The binder covers a broad surface on its target, a cupin domain-containing protein: a sheet of strands with hydrophobic and aromatic side chains, a loop bearing neighboring phenylalanine and tryptophan rings, and a helix that mixes charged and greasy residues. The binder is a 66-residue minibinder with two helices.

Target sequence: MHAFSWKHDELVHEPAYNTHARRIFPFPGVEEPFWGGAWVAVDPGETITPHAHDEKEIFFIVTGQGRWRLGDEVREVGYGDTLYMTPFVEHDLTNTGTERLVFVSIWWGGAEAVAKERAQWAERLGVAPEQPEQPEQPEQAEPTEAAAAEGTR

Starting binder sequence: GKRRIVLEVLAYLDRMERFFRDFFANARRNQPDRRDYEGAARAAADFFDYLRNERDFFRRLLRRVR

Structure prediction before any mutation:
Amino acid sequence: MHAFSWKHDELVHEPAYNTHARRIFPFPGVEEPFWGGAWVAVDPGETITPHAHDEKEIFFIVTGQGRWRLGDEVREVGYGDTLYMTPFVEHDLTNTGTERLVFVSIWWGGAEAVAKERAQWAERLGVAPEQPEQPEQPEQAEPTEAAAAEGTR
Amino acid sequence: GKRRIVLEVLAYLDRMERFFRDFFANARRNQPDRRDYEGAARAAADFFDYLRNERDFFRRLLRRVR
């Protein structure tokens, strides 16, 4: 059984974003996921530093209330709301309440992060990195005899 | 060996897809406002496109390890 609880004193101050946060992964003994996630808190009256990125990102508001900006659009948000951050659109979130605004952030699919992940897997497995313009390789039947022959010198 | 590692990752991606399909389907049932449902549906579709692209990468990788 692998679990942890969100706690205010376990969140790390992240001055670049004007938040306090704790990543959900890694857990000991749990495989690295193909997405990132964090518990995030914004202090009363504070705003997450406006920013844009290529990662797809979703916020699940757990407690508190705020004002969400996505480009030129603004919406009041609170407990139970799900916010999808359109890639490359500047966004921020202001805590308009008197308690910490807490949400879970999940992100995935940033091109730089994916390229780095794929390069690390290629290195781990001892194969050359893929070329960006390389087409899909032709499918091959799963040959058993060829694999056995390769297993001998 | 190396092939077994890649097959385990592919199996993990399959388990993730099944789990999150159920998760997003349950979130959809609990979203009576159509606008909120459409946002969750867009996020889910983008996530499954990502998982599919990662599966394709590991399938290509599987053909290259022996």

All structures and changes in binding here come from computer prediction, with nothing measured in the lab. Each mutant is made from and compared with the template, the best design so far. Substitutions are always in the binder, and the partners those positions contact are the target's.

What happens when D46E, F47I and F58N are made together?

In the starting template, Asp46 hydrogen-bonds to the target's Tyr84, Phe47 lies against Trp35 and Trp108, and Phe58 against Phe34 and Trp121. Predicted binding is far weaker. The mutant cannot be placed reliably on the target, so its contacts are unknown. Removing two rings from aromatic patches is a plausible cause.

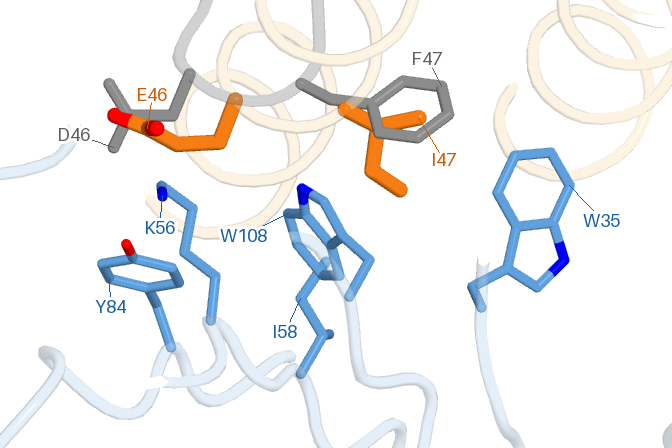
D46E and F47I near target Trp35, Tyr84 and Trp108, with old side chains in gray, new ones in orange and target residues in blue. Only one of the repeated predictions is pictured each time, with dashes for its possible hydrogen bonds; a bond that most other predictions lack is treated as absent in the text.

How does the binder respond to Q31F with L61F?

Gln31 grazes the target's Thr82, and Leu61 only just reaches Trp121, Leu125 and Val127. Predicted affinity falls. Phe61 settles against those three and Ala122, while Phe31 finds no lasting partner. With packing gained, the contacts do not explain the loss.

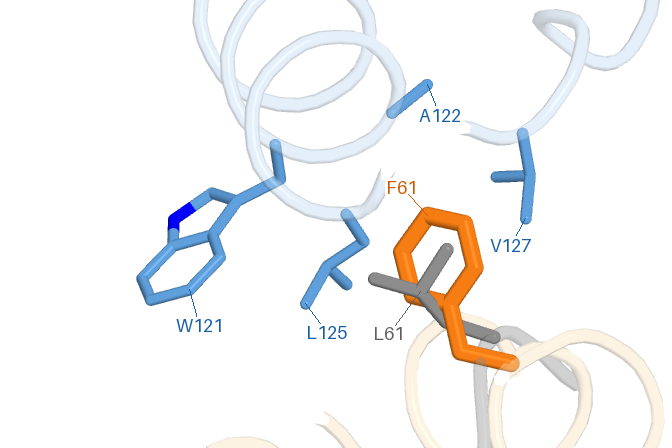
L61F beside target Trp121, Ala122, Leu125 and Val127.

What do the methionines of L13M and F57M do?

Leu13 rests on the target's Phe34, and Phe57 on Arg118 and Glu130. The modelled interface deteriorates. Met13 keeps Phe34, but Met57 holds only Arg118. A flat ring may span this site better than a flexible chain, and a new salt bridge from binder Arg60 to target Glu133 apparently does not compensate.

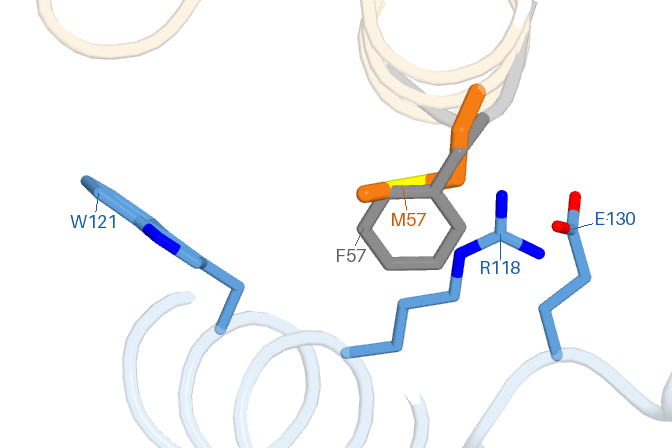
F57M with target Arg118, Trp121 and Glu130.

What comes of combining R3H, L13E and R60M?

Arg3 has no regular partner, Leu13 touches the target's Phe34, and Arg60 pairs with Glu130 while lying near the like-charged Arg118. The result is a predicted loss. Neither His3 nor Glu13 engages the target, and Met60 touches Glu130 without a charge to offer. Despite some new packing elsewhere, binder Val9 and Phe58 also leave Phe34. Both the disturbed packing and the missing salt bridge could contribute.

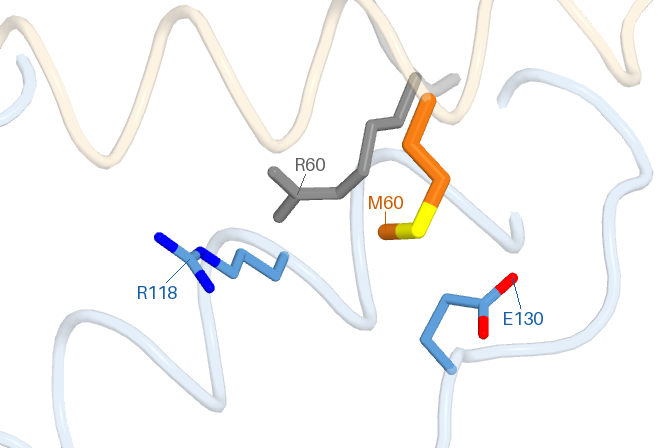
R60M near target Arg118 and Glu130.

How does the mutant with Y50F and F57D fare?

Tyr50 sits against the target's Phe34, Trp108 and Gly109 and hydrogen-bonds to the Phe34 backbone, while Phe57 spans Arg118 and Glu130. Predicted affinity decreases. Phe50 keeps the packing but loses the bond. Asp57 forms a salt bridge with Arg118 as binder Glu54 loses its own, so the mutant seems to give up a hydroxyl and a ring merely to relocate a charge pair.

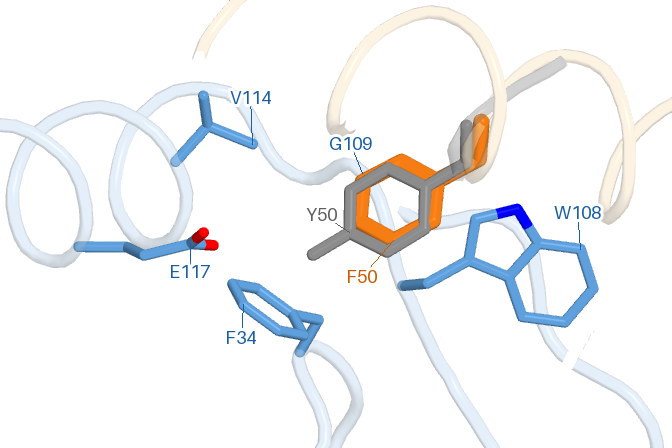
Y50F among target Phe34, Trp108 and Gly109.

What if I5A and E54D shorten two side chains?

Ile5 leans on the target's Trp121, and Glu54 bridges to Arg118 close to the negative Glu117. Predicted binding is weaker, leaving the starting design as the template. Asp54 retains the bridge, but Ala5 hardly reaches Trp121, and binder Tyr12 slips off target Phe34. Binder Leu51 gains target Trp35, perhaps too little to offset the lost packing.

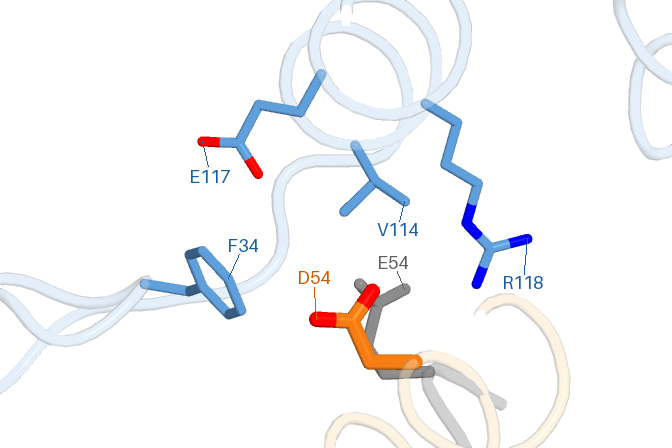
E54D alongside target Phe34, Glu117 and Arg118.

What is the effect of R35D, G39N and A40V?

None of the original residues, early in the second helix, contacts the target consistently. Predicted affinity rises, and this mutant becomes the template. Asn39 hydrogen-bonds to the backbone of target Thr82 and lies against Tyr84, Val40 meets Thr82, and Asp35 skims Arg75. Binder Phe47 loses target Trp35. The larger side chains at 39 and 40 probably extend the interface across the strands, though no substitution is tested alone.

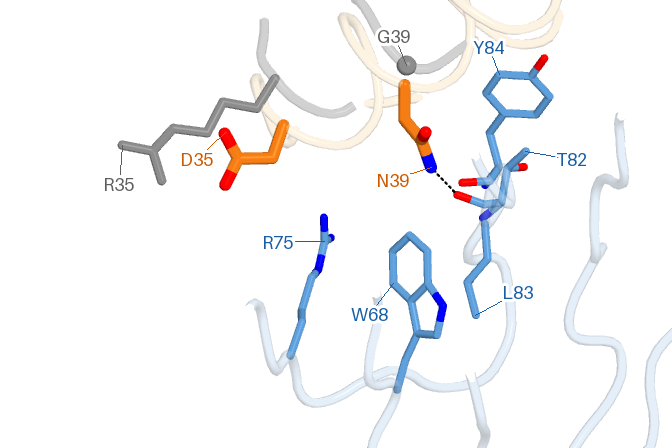
G39N and R35D facing target Arg75, Thr82 and Tyr84.

How do the charge-preserving substitutions D35E and R60K behave?

Asp35 is in slight contact with the target's Arg75, and Arg60 forms a salt bridge with Glu130. The pair brings a predicted loss. Glu35 remains marginal, Lys60 scarcely reaches Glu130, and binder Phe57 loses that partner too. Positive charge alone may be insufficient without arginine's longer reach and forked tip.

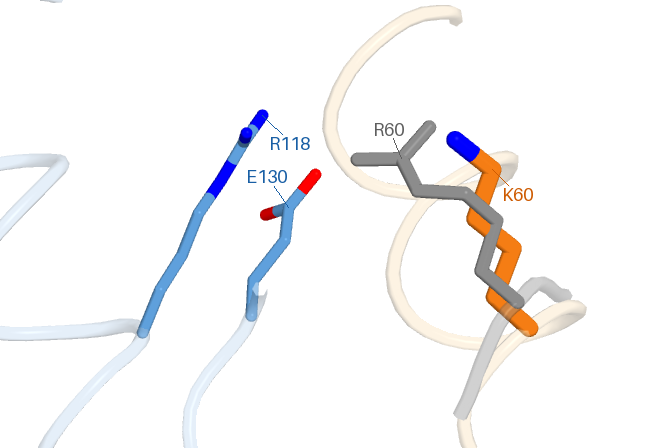
R60K with target Arg118 and Glu130.

What follows from F47L together with Y50S?

Both original rings touch the target's Trp108, and Tyr50 also holds Phe34 and Gly109. Here predicted affinity falls. Leu47 still meets Trp108, but Ser50 only brushes it, and binder Val9 and Tyr12 come away from Phe34. Serine has a hydroxyl, yet seems too short to deliver it to the target's backbone or fill the ring's space.

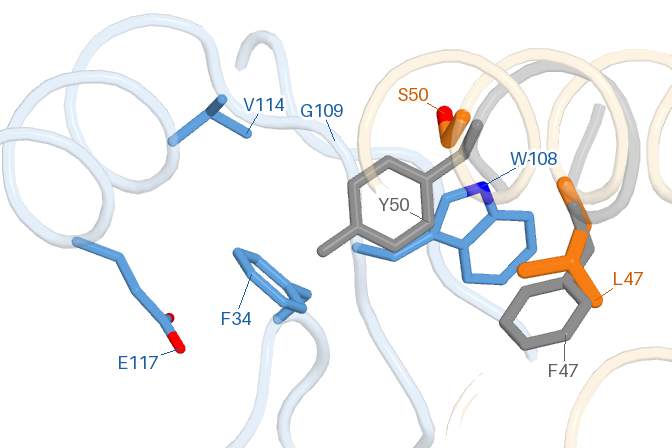
Y50S and F47L near target Phe34, Trp108 and Gly109.

What does pairing F23L with E54K do?

Phe23 rests on the target's Phe60, and Glu54 lies between an attractive Arg118 and a repulsive Glu117. The modelled interface improves, and both substitutions join the template. Leu23 keeps Phe60, while Lys54 forms a salt bridge with Glu117 and lies along Phe34. Binder Phe47 regains target Trp35 and binder Asp46 reaches target Lys56, though binder Asn53 loses its bond to Arg118. Lysine plausibly suits this spot by offering both a positive tip and a greasy stem, but Leu23 may share the credit.

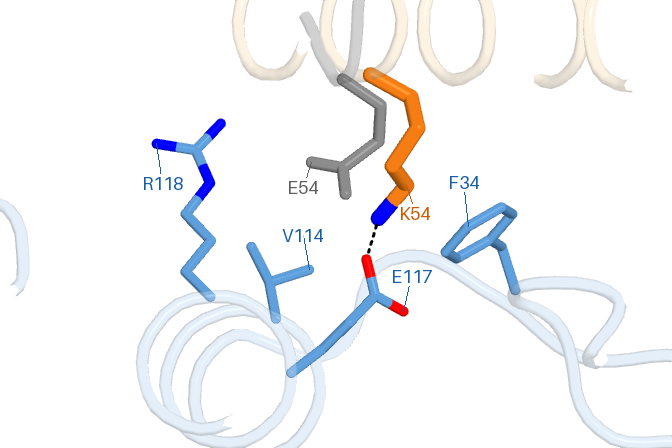
E54K amid target Phe34, Val114, Glu117 and Arg118.

How do M16T, P32R and D46S affect the design?

Met16 touches the target's Trp35, Pro32 has no steady partner, and Asp46 contacts Lys56 and hydrogen-bonds to Tyr84. Predicted binding is about the same, so the template stays. Thr16 and Ser46 make only faint contacts, while Arg32 pairs with Asp81 near the positive Arg75. Gains and losses may cancel.

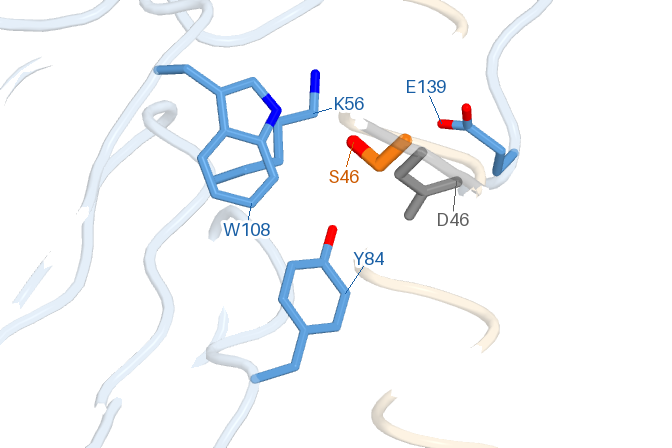
D46S beside target Lys56, Tyr84 and Trp108.

What about K2R, Y12R and R64S?

Lys2 touches the target's Leu125 and bonds to its backbone, Tyr12 rests on Phe34, and Arg64 meets Val127 and bonds to the Ala128 backbone. Predicted affinity is essentially unchanged, and the mutant is set aside. Arg2 does what lysine does, Arg12 trades Phe34 for a bond to the Glu32 backbone, and Ser64 keeps only Val127. These positions appear to allow some exchange of contacts.

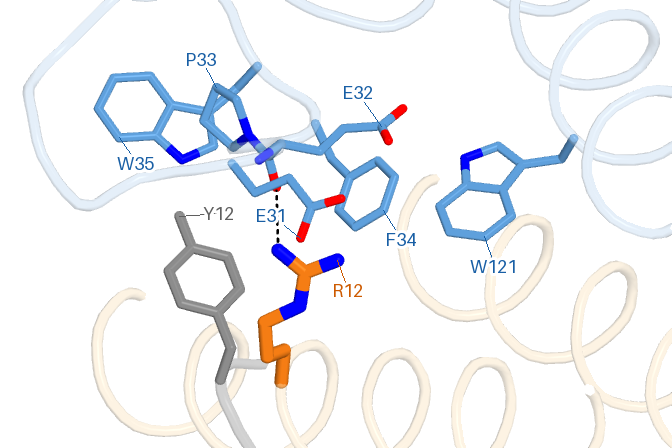
Y12R near target Glu32, Pro33 and Phe34.

What happens with P32R and R34G, where the binder's loop meets its second helix?

Neither Pro32 nor Arg34 has a lasting target contact. Predicted binding holds roughly level, and the template is retained. The new residues make no steady contact either, which probably explains the result. Arg32 does not repeat its salt bridge to target Asp81 in this mutant.

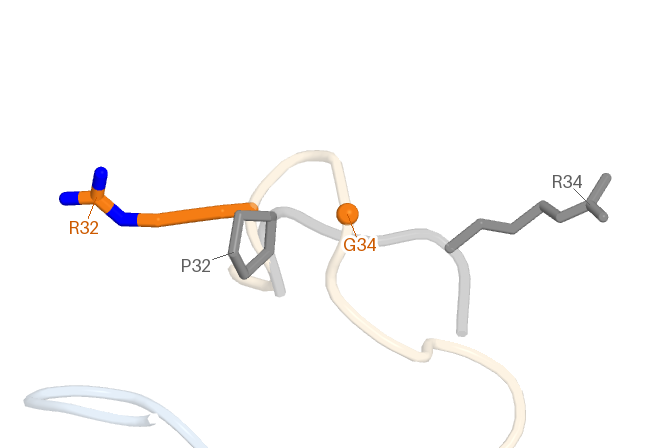
P32R and R34G, with no target residue near enough to draw.

How does the template take R15H, F47L and R60L?

Arg15 lacks a regular partner, Phe47 contacts the target's Trp35 and Trp108, and Arg60 pairs with Glu130. Predicted affinity decreases. Leu47 reaches only Trp108, His15 and Leu60 hold nothing consistently, and binder Val40 leaves target Thr82. The lost ring and lost salt bridge are both reasonable suspects.

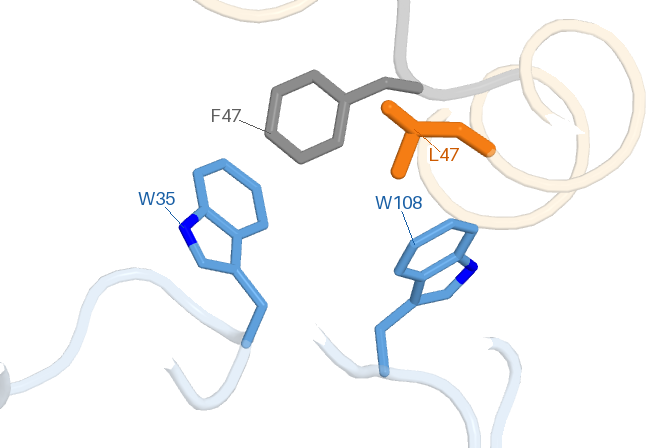
F47L with target Trp35 and Trp108.

What results from Y12K, Q31Y and A43I?

Tyr12 lies on the target's Phe34, Gln31 skims Gly80, Asp81 and Thr82, and Ala43 nestles against Ile58 and Tyr84. The predicted loss is large. Lys12 keeps Phe34 and bonds to the Glu32 backbone, Tyr31 has no stable contact, and Ile43 keeps alanine's partners. However, binder Met16, Phe24 and Asn39 lose their packing against target Trp35, Ile58 and Tyr84, respectively. Bulky isoleucine may prop the binder off the strands, although its effect is not isolated.

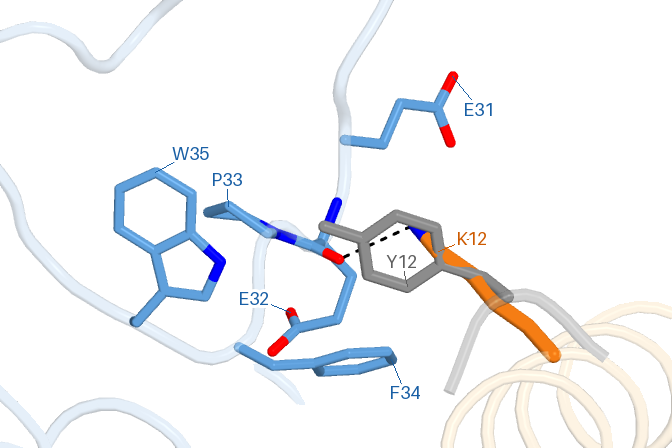
Y12K beside target Glu32, Phe34 and Trp35.

What changes with I5E and D36S?

Ile5 touches the target's Trp121, and Asp36 has a salt bridge with Arg75. Predicted binding is stronger, and the template takes both substitutions. Glu5 pairs with Arg124, while Ser36 only grazes Arg75. Unlike the earlier alanine, glutamate replaces the Trp121 contact with a new interaction, which may account for the difference, though both mutants carry a second substitution.

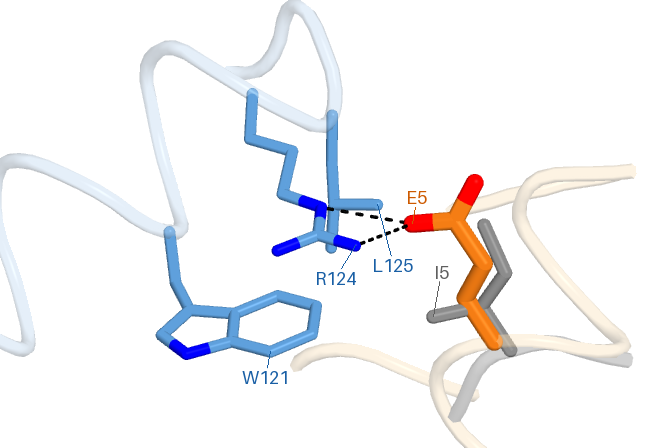
I5E facing target Trp121, Arg124 and Leu125.

How does the combination of Y12N, L13I and R60M turn out?

Tyr12 now covers the target's Pro33 and Phe34 and bonds to the Pro33 backbone. Leu13 also meets Phe34, and Arg60 pairs with Glu130. The modelled interface deteriorates. None of the new residues keeps a steady contact, and binder Val9 and Phe57 lose Phe34 and Glu130, respectively. Loosening both sites at once is the likely cause.

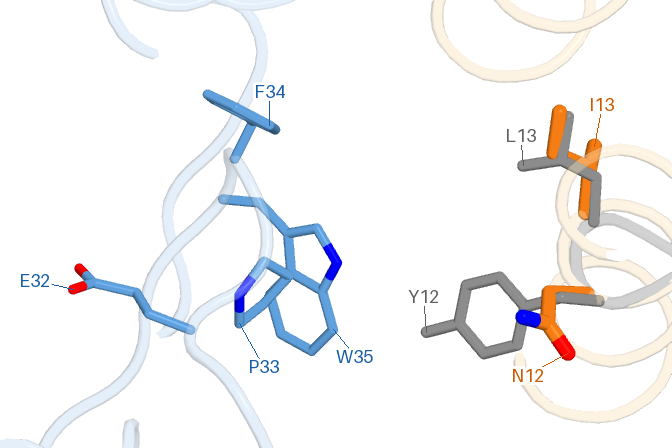
Y12N and L13I near target Pro33, Phe34 and Trp35.

The best design overall carries I5E, F23L, R35D, D36S, G39N, A40V and E54K. Its interface is modelled with confidence, and its predicted binding is far stronger than that of the starting design.

Final binder sequence: GKRREVLEVLAYLDRMERFFRDLFANARRNQPDRDSYENVARAAADFFDYLRNKRDFFRRLLRRVR

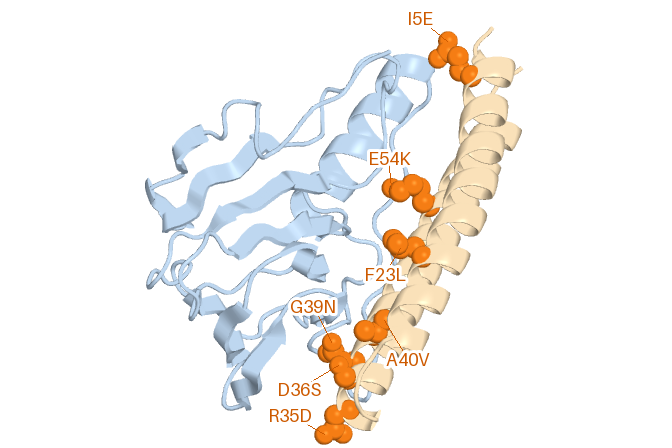
The whole final complex, with the target in pale blue, the binder in pale orange and side chains that differ from the start as orange spheres.

What, then, does this target want from a binder?

The predictions favor a hydrophobic core over the target's Phe34, Trp35, Trp108 and Trp121. The binder supplies it through Val9, Leu13, Met16 and rings at 12, 20, 47, 50 and 58, with Tyr50 also bonding to the target's backbone. Across the target's strands, they favor binder Leu23 against Phe60, and Asn39, Val40 and a small Ala43 around Thr82 and Tyr84. Around that core they favor matched charges: binder Glu5 with target Arg124, binder Lys54 with target Glu117, and binder Arg60, backed by Phe57, with target Glu130.

They disfavor removing the binder's rings at 47, 50, 57 or 58, replacing Leu13 or Arg60, enlarging Ala43, and putting an aromatic residue at 31. Binder positions 2, 32, 34 and 64 look more tolerant. Since every mutant combines substitutions, these preferences are inferences, best supported where the same pattern recurs.